The target is a bacterial HNH endonuclease.

Target sequence: MRTKNAKAISAAEGRYLAMVKRMPCAVCSKPATEAEPSEAHHIEQGLHFTAIPLCDDCHRGSFNGIHGQRRIWSVLKKTELSCLNETIRALQS

Starting nanobody, numbered sequentially along the chain: EVQLLESGGGEVQPGGSLRLSCAASGFTFIPPLMSWYRQAPGKQREWVSTIIGDDFTFYAESVKGRFTISRDNAKNTLYLQMSSLRAEDTAVYYCATVKDSSKIYYGGDYDYWGQGTLVTVKP

A model of the two together, with the target as the first chain:
């Protein structure tokens, strides 16, 4: 059985990730709900303050997702860093 | 001057259908992101659907499978085809869009809104 050796998430990191999951998708602005929260996509694994909110289609969709063809990202001219900038901006409001 | 003008609202029986239109003017190009919102009496305005580009469509869970968003770029017009209407769909429906699609919009802070069109589903 493989053991997990991931570093524990700090309280501040945990609060950030919880906020991200309640935010609209950074790409398409689809609102998050309790039934359909946003997914926290890490720009850099292990760096929790690099997480951005994405709906499942913009995150993992074969055509639109950051891990797929990124079509919707291109149409809206968004990058992971531009989405992180806007995520932080929205939390500062 | 930028304007959004909704039409197509009215009274309908439960299970009925309506098609809403939103004519956009004053833009050089139809904005890549356009949305429908609705507001029932005494409630907060609620996101209904978004279209991005021609083909990327998103729906609130409460309307998925019953409503279809589309657009006609030649006419600068956004549509919402509503079917299987229920009493809880009674609301003023607004179309909305943004100046800068690179930003994240918390529902309700869009830059441009229409005046709304009333949809009433009879009891």
């Amino acid at each position: 059985m493989r053991t997990k050796n991931a570093k524990a998430i700090s309280a501040a990191e945990g609060r950030y990730l919880a906020m991200v999951k309640r935010m609209p998708c950074a790409v398409c602005s689809k609102p998050a709900t309790e039934a359909e929260p946003s997914e926290a996509h890490h720009i850099e694994q292990g760096l929790h303050f690099t997480a951005i909110p994405l709906c499942d289609d913009c995150h993992r969709g074969s055509f639109n997702g950051i891990h797929g063809q990124r079509r919707i990202w291109s149409v809206l001219k968004k990058t992971e860093l531009s989405c992180l900038n806007e995520t932080i901006r929205a939390l500062q409001s | 001057e930028v304007q959004l003008l909704e039409s197509g609202g009215g009274e309908v029986q439960p299970g009925g259908s309506l098609r809403l239109s939103c004519a956009a003017s004053g833009f050089t190009f139809i904005p890549p992101l356009m949305s429908w919102y609705r507001q029932a009496p005494g409630k907060q305005r609620e996101w209904v659907s978004t279209i991005i580009g021609d083909d990327f469509t998103f729906y609130a869970e409460s309307v998925k499978g019953r409503f279809t968003i589309s657009r006609d770029n030649a006419k600068n017009t956004l549509y919402l085809q509503m079917s299987s209407l229920r009493a809880e769909d009674t609301a003023v429906y607004y179309c909305a869009t943004v100046k800068d699609s690179s930003k994240i919009y918390y529902g309700g802070d869009y830059d441009y809104w229409g005046q709304g069109t009333l949809v009433t589903v009879k009891p």

Every structure and binding outcome described here comes from computational prediction, and none has been measured.

Q: Binder Ile104, in CDR3, rests against target Pro24, Ala26 and Glu86. What does p.Ile104Ser do?

A: It is predicted to be harmless, and the starting design remains the reference, the best so far on which each variant is built. Ser104 keeps Ala26 and Glu86, gives up Pro24 and hydrogen-bonds to the Ala26 backbone. That bond may offset both the reduced packing and the loss of binder Ser101's hydrogen bond to target Lys78.

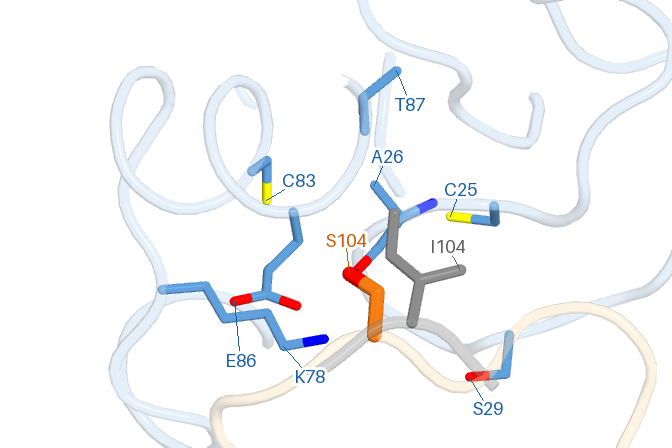
The p.Ile104Ser site, with the old side chain gray, the new one orange and target residues, including Ala26 and Glu86, blue. Dashes in these pictures mark polar contacts in a single prediction; the text goes by what most predictions agree on, which may be fewer bonds.

Q: Binder Tyr105, also in CDR3, makes a backbone hydrogen bond to target Ser29. How does p.Tyr105Trp fare?

A: It scores below the reference and is dropped. The variant cannot be placed reliably on the target, so its contacts are unknown. The double ring may be too bulky beside this target loop.

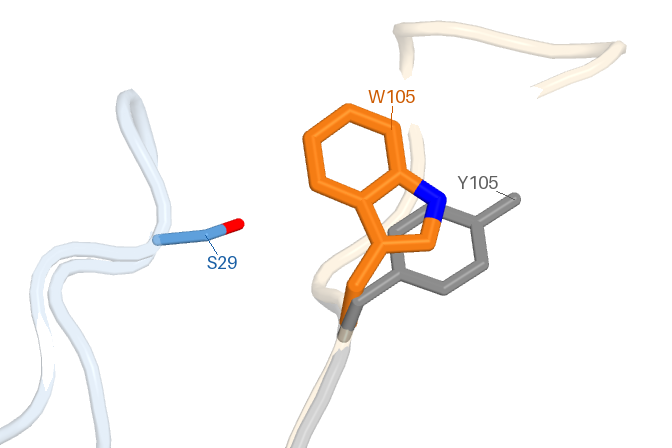
Mutation p.Tyr105Trp beside target Ser29.

Q: What if p.Ile104Arg puts a positive charge where the binder's isoleucine meets target Pro24, Ala26 and Glu86?

A: Predicted affinity decreases, so isoleucine stays. No dependable binding arrangement emerges. Although arginine could in principle pair with Glu86, it is plausibly too long and highly charged for the proline and alanine patch.

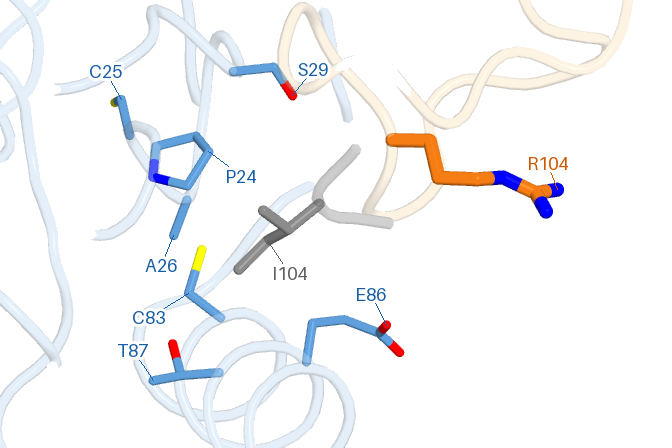
Variant p.Ile104Arg overlaid on the reference pose, near target Pro24, Ala26 and Glu86.

Q: In CDR2, binder Phe58 lies against target Cys28, Asp57 and Ile72. What follows from p.Phe58Ile?

A: This variant is expected to be a much stronger binder and becomes the reference. Ile58 keeps Cys28 and trades the other two contacts for target Lys30. Nearby, binder Phe56 gains target Cys28 and leaves Arg71. A smaller, branched hydrophobic side chain probably lets CDR2 settle more snugly around Cys28.

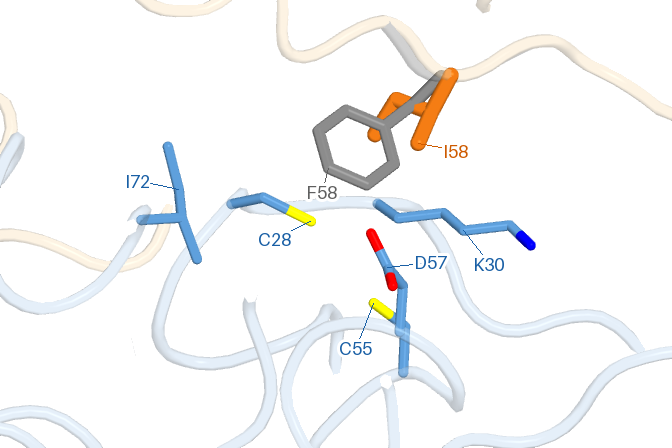
Mutation p.Phe58Ile among target Cys28, Lys30, Asp57 and Ile72.

Q: Binder Thr50, in CDR2, only grazes target Cys28. What is the effect of p.Thr50Trp?

A: The mutation is predicted to be very harmful and is not kept. With no trustworthy model of the complex, one can only infer that the space beside Cys28 is too small for tryptophan.

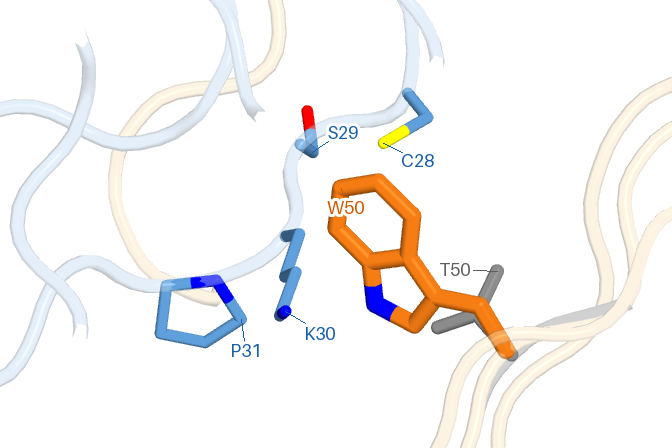
Variant p.Thr50Trp overlaid on the reference pose, with target Cys28, Ser29, Lys30 and Pro31.

Q: Binder Ser101, in CDR3, forms a backbone hydrogen bond to target Lys78. What happens when p.Ser101Thr adds a methyl group?

A: Predicted affinity increases, and Thr101 joins Ile58 in the reference. Threonine preserves the bond and also touches target Leu76. The methyl may supply a little hydrophobic packing, while branching near the backbone may steady the loop.

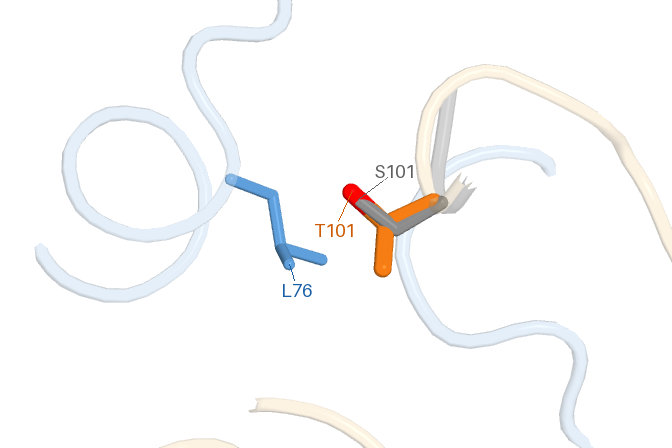
Mutation p.Ser101Thr next to target Leu76.

Q: Binder Gly108, in CDR3, has no lasting contact with the target. How does p.Gly108Asp compare?

A: It scores about level with the reference, which keeps glycine. Asp108 finds no steady partner either, although binder Lys103 gains a backbone hydrogen bond to target Lys78. The position probably lies too far from the target for the added charge to matter.

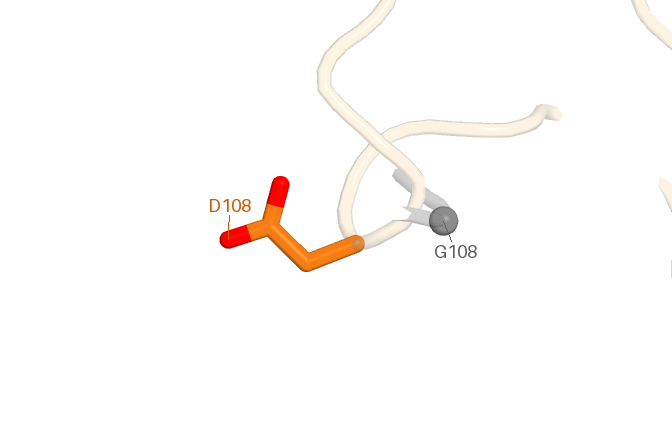
Mutation p.Gly108Asp, with no target residue near enough to draw.

Q: Binder Tyr105 bonds to target Ser29 through the backbone. What happens when p.Tyr105Gly removes its side chain?

A: A much weaker binder is expected, and the reference stands. The prediction settles on no convincing complex. Glycine could still make a backbone bond, so lost hydrophobic surface or a floppier CDR3 is the likelier cause.

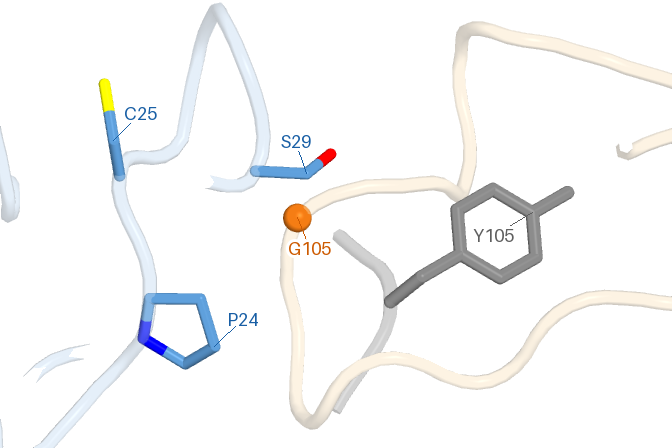
Mutation p.Tyr105Gly with target Pro24, Cys25 and Ser29.

Q: Binder Thr101 touches target Leu76 and has a backbone hydrogen bond to Lys78. Where does p.Thr101Met rank?

A: It scores far below the reference and is discarded. Its placement is too uncertain to read contacts from, but a long, flexible side chain may fit poorly where compact threonine sits.

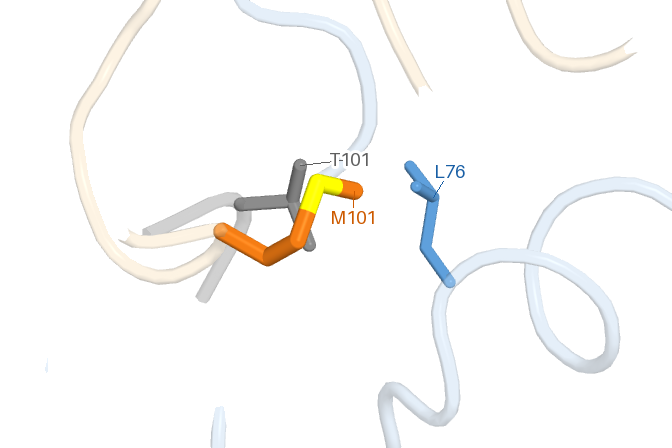
Variant p.Thr101Met overlaid on the reference pose, beside target Leu76.

Q: What does an aromatic ring, from p.Ile104Phe, do at the binder position that covers target Pro24, Ala26 and Glu86?

A: It is predicted to be harmful and is not carried forward. The binder shifts, and Phe104 leaves that patch for a backbone hydrogen bond to target Lys78. Binder Leu33, Thr101 and Ser102 gain contacts with target Leu76, while binder Trp47, Thr101 and Tyr105 lose theirs with target Lys30, Lys78 and Ser29, respectively. The ring seems too large for the original site.

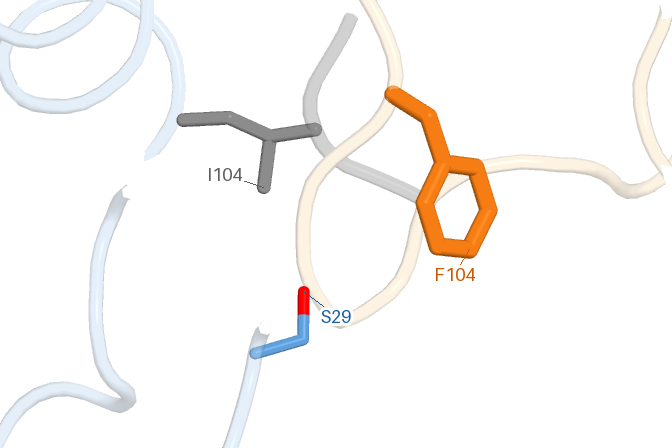
Mutation p.Ile104Phe near target Ser29, with the reference binder overlaid on the new pose.

Q: With p.Ile104Leu, an isomer replaces the binder's isoleucine against target Pro24, Ala26 and Glu86. What results?

A: Predicted affinity decreases, leaving the reference unchanged. Leu104 keeps Pro24 and Ala26 but reaches target Met23 instead of Glu86, and binder Tyr105 loses its bond to target Ser29. Since the two side chains are the same size, the position of the branch appears to matter.

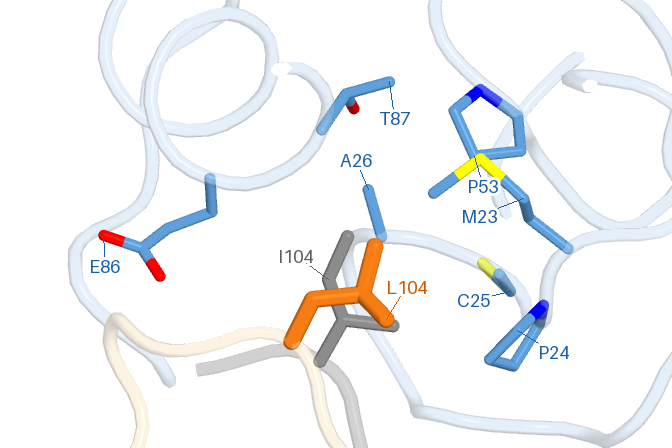
Mutation p.Ile104Leu among target Met23, Pro24, Ala26 and Glu86.

Q: How does p.Thr101Trp fare, where the binder's threonine contacts target Leu76 and Lys78?

A: It is expected to be a far weaker binder, so threonine stays. Trp101 retains both interactions, and binder Pro32 even gains packing against Leu76. The contacts do not explain the drop.

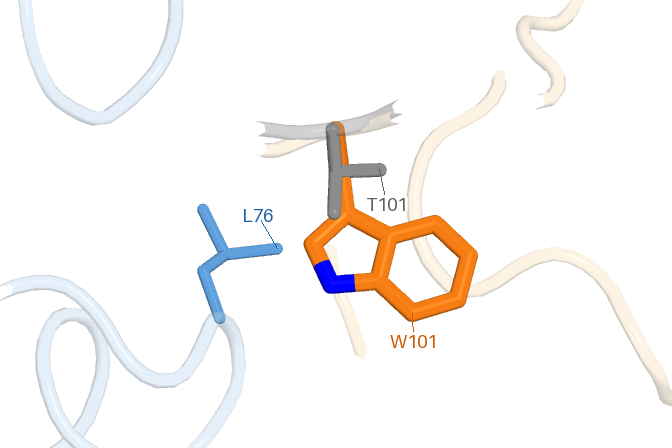
Mutation p.Thr101Trp beside target Leu76.

Q: At binder Tyr105, backbone-bonded to target Ser29, p.Tyr105Gln swaps the ring for a polar amide. What is the outcome?

A: Predicted affinity decreases sharply, and the variant is set aside. Gln105 keeps the bond and also leans on Ser29, so lost contacts are not the explanation. Partly burying an amide without a hydrogen-bond partner may be costly.

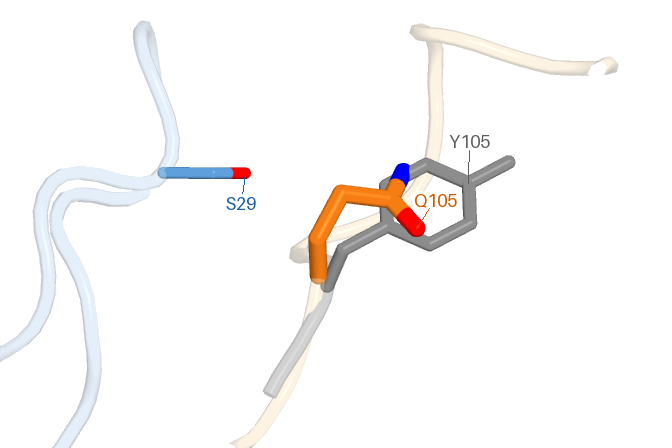
Mutation p.Tyr105Gln next to target Ser29.

Q: What comes of p.Ile104Trp, which replaces the binder side chain lying on target Pro24, Ala26 and Glu86?

A: The variant scores below the reference and is dropped. The binder moves much as it does with phenylalanine, gaining the same contacts at target Leu76. Trp104 now lies against target Cys28 and Ser29, with a backbone hydrogen bond to Lys78. This again suggests that the original site cannot hold a large ring.

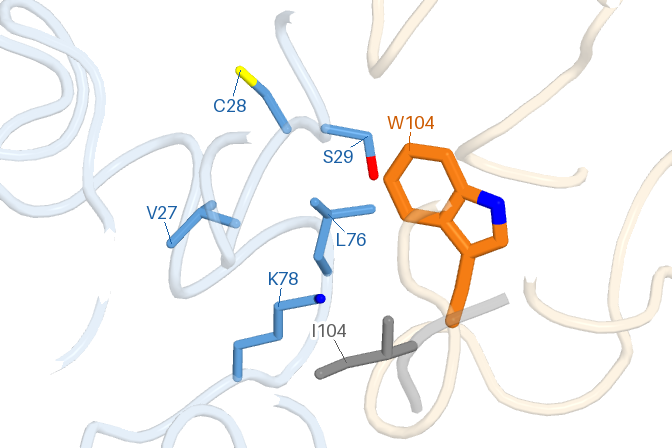
Mutation p.Ile104Trp with target Cys28, Ser29, Leu76 and Lys78, the reference binder overlaid on the new pose.

Q: At binder Tyr105, with its backbone bond to target Ser29, p.Tyr105Leu introduces an aliphatic side chain. How does it do?

A: It is predicted to be helpful, and Leu105 enters the reference. Leucine keeps the bond and nestles against Ser29, while binder Ile104 gains target Thr87. Glutamine makes the same Ser29 contacts, so leucine's advantage probably comes from being nonpolar as well as moderate in size.

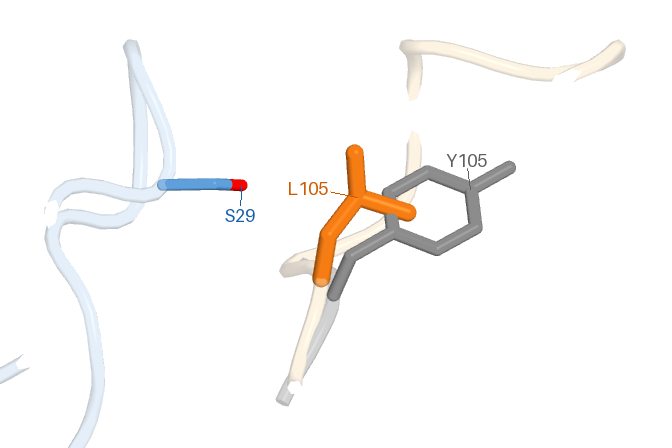
Mutation p.Tyr105Leu beside target Ser29.

Q: In this reference, binder Thr101 engages the target only through its backbone hydrogen bond to Lys78. What does p.Thr101Asp change?

A: A weaker binder is expected, and threonine is retained. Asp101 keeps the bond and touches target Leu76, but forms no salt bridge with Lys78. An unpaired charge beside leucine is a plausible penalty.

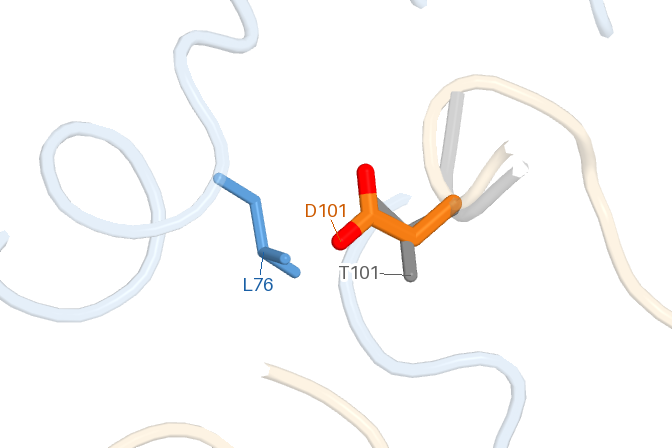
Mutation p.Thr101Asp next to target Leu76.

The best design overall is p.Phe58Ile + p.Ser101Thr + p.Tyr105Leu. Its interface is modelled with confidence, and its predicted affinity is far above that of the starting nanobody.

Final sequence: EVQLLESGGGEVQPGGSLRLSCAASGFTFIPPLMSWYRQAPGKQREWVSTIIGDDFTIYAESVKGRFTISRDNAKNTLYLQMSSLRAEDTAVYYCATVKDTSKILYGGDYDYWGQGTLVTVKP

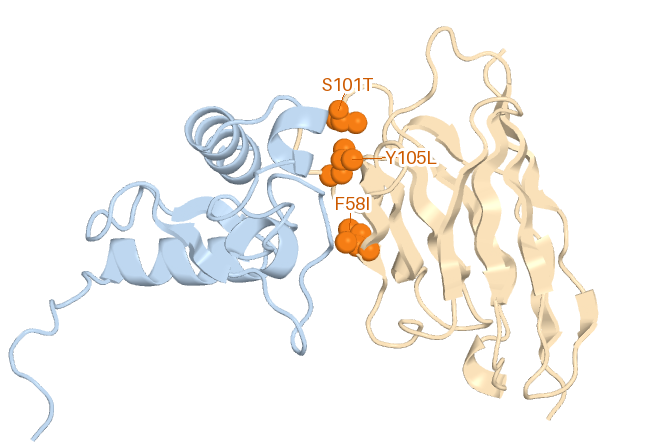
The whole final complex, with the target pale blue, the binder pale orange and the side chains changed from the start as orange spheres.

Against this target, the predictions favor compact, mostly hydrophobic side chains along its loop from Pro24 to Pro31. In the binder's CDR2, Ile52, Phe56 and Ile58 surround target Cys28, with isoleucine much preferred to phenylalanine at 58. Binder Ile52 and Phe56 also reach the target helix bearing Ile72, and binder Asp55 forms a salt bridge with target Arg71. Framework Trp47 covers target Lys30 and Pro31.

In CDR3, the predictions favor small, uncharged threonine at 101, bonded through the backbone to target Lys78, and mid-sized, nonpolar leucine at 105 against target Ser29. Isoleucine suits 104, over target Pro24, Ala26, Glu86 and Thr87, and of the replacements tried only serine matches it. Binder Tyr106 adds packing on target Pro24. The predictions argue against tryptophan at binder position 50; long, bulky or acidic residues at 101; leucine, arginine or aromatic rings at 104; and glycine, glutamine or tryptophan at 105.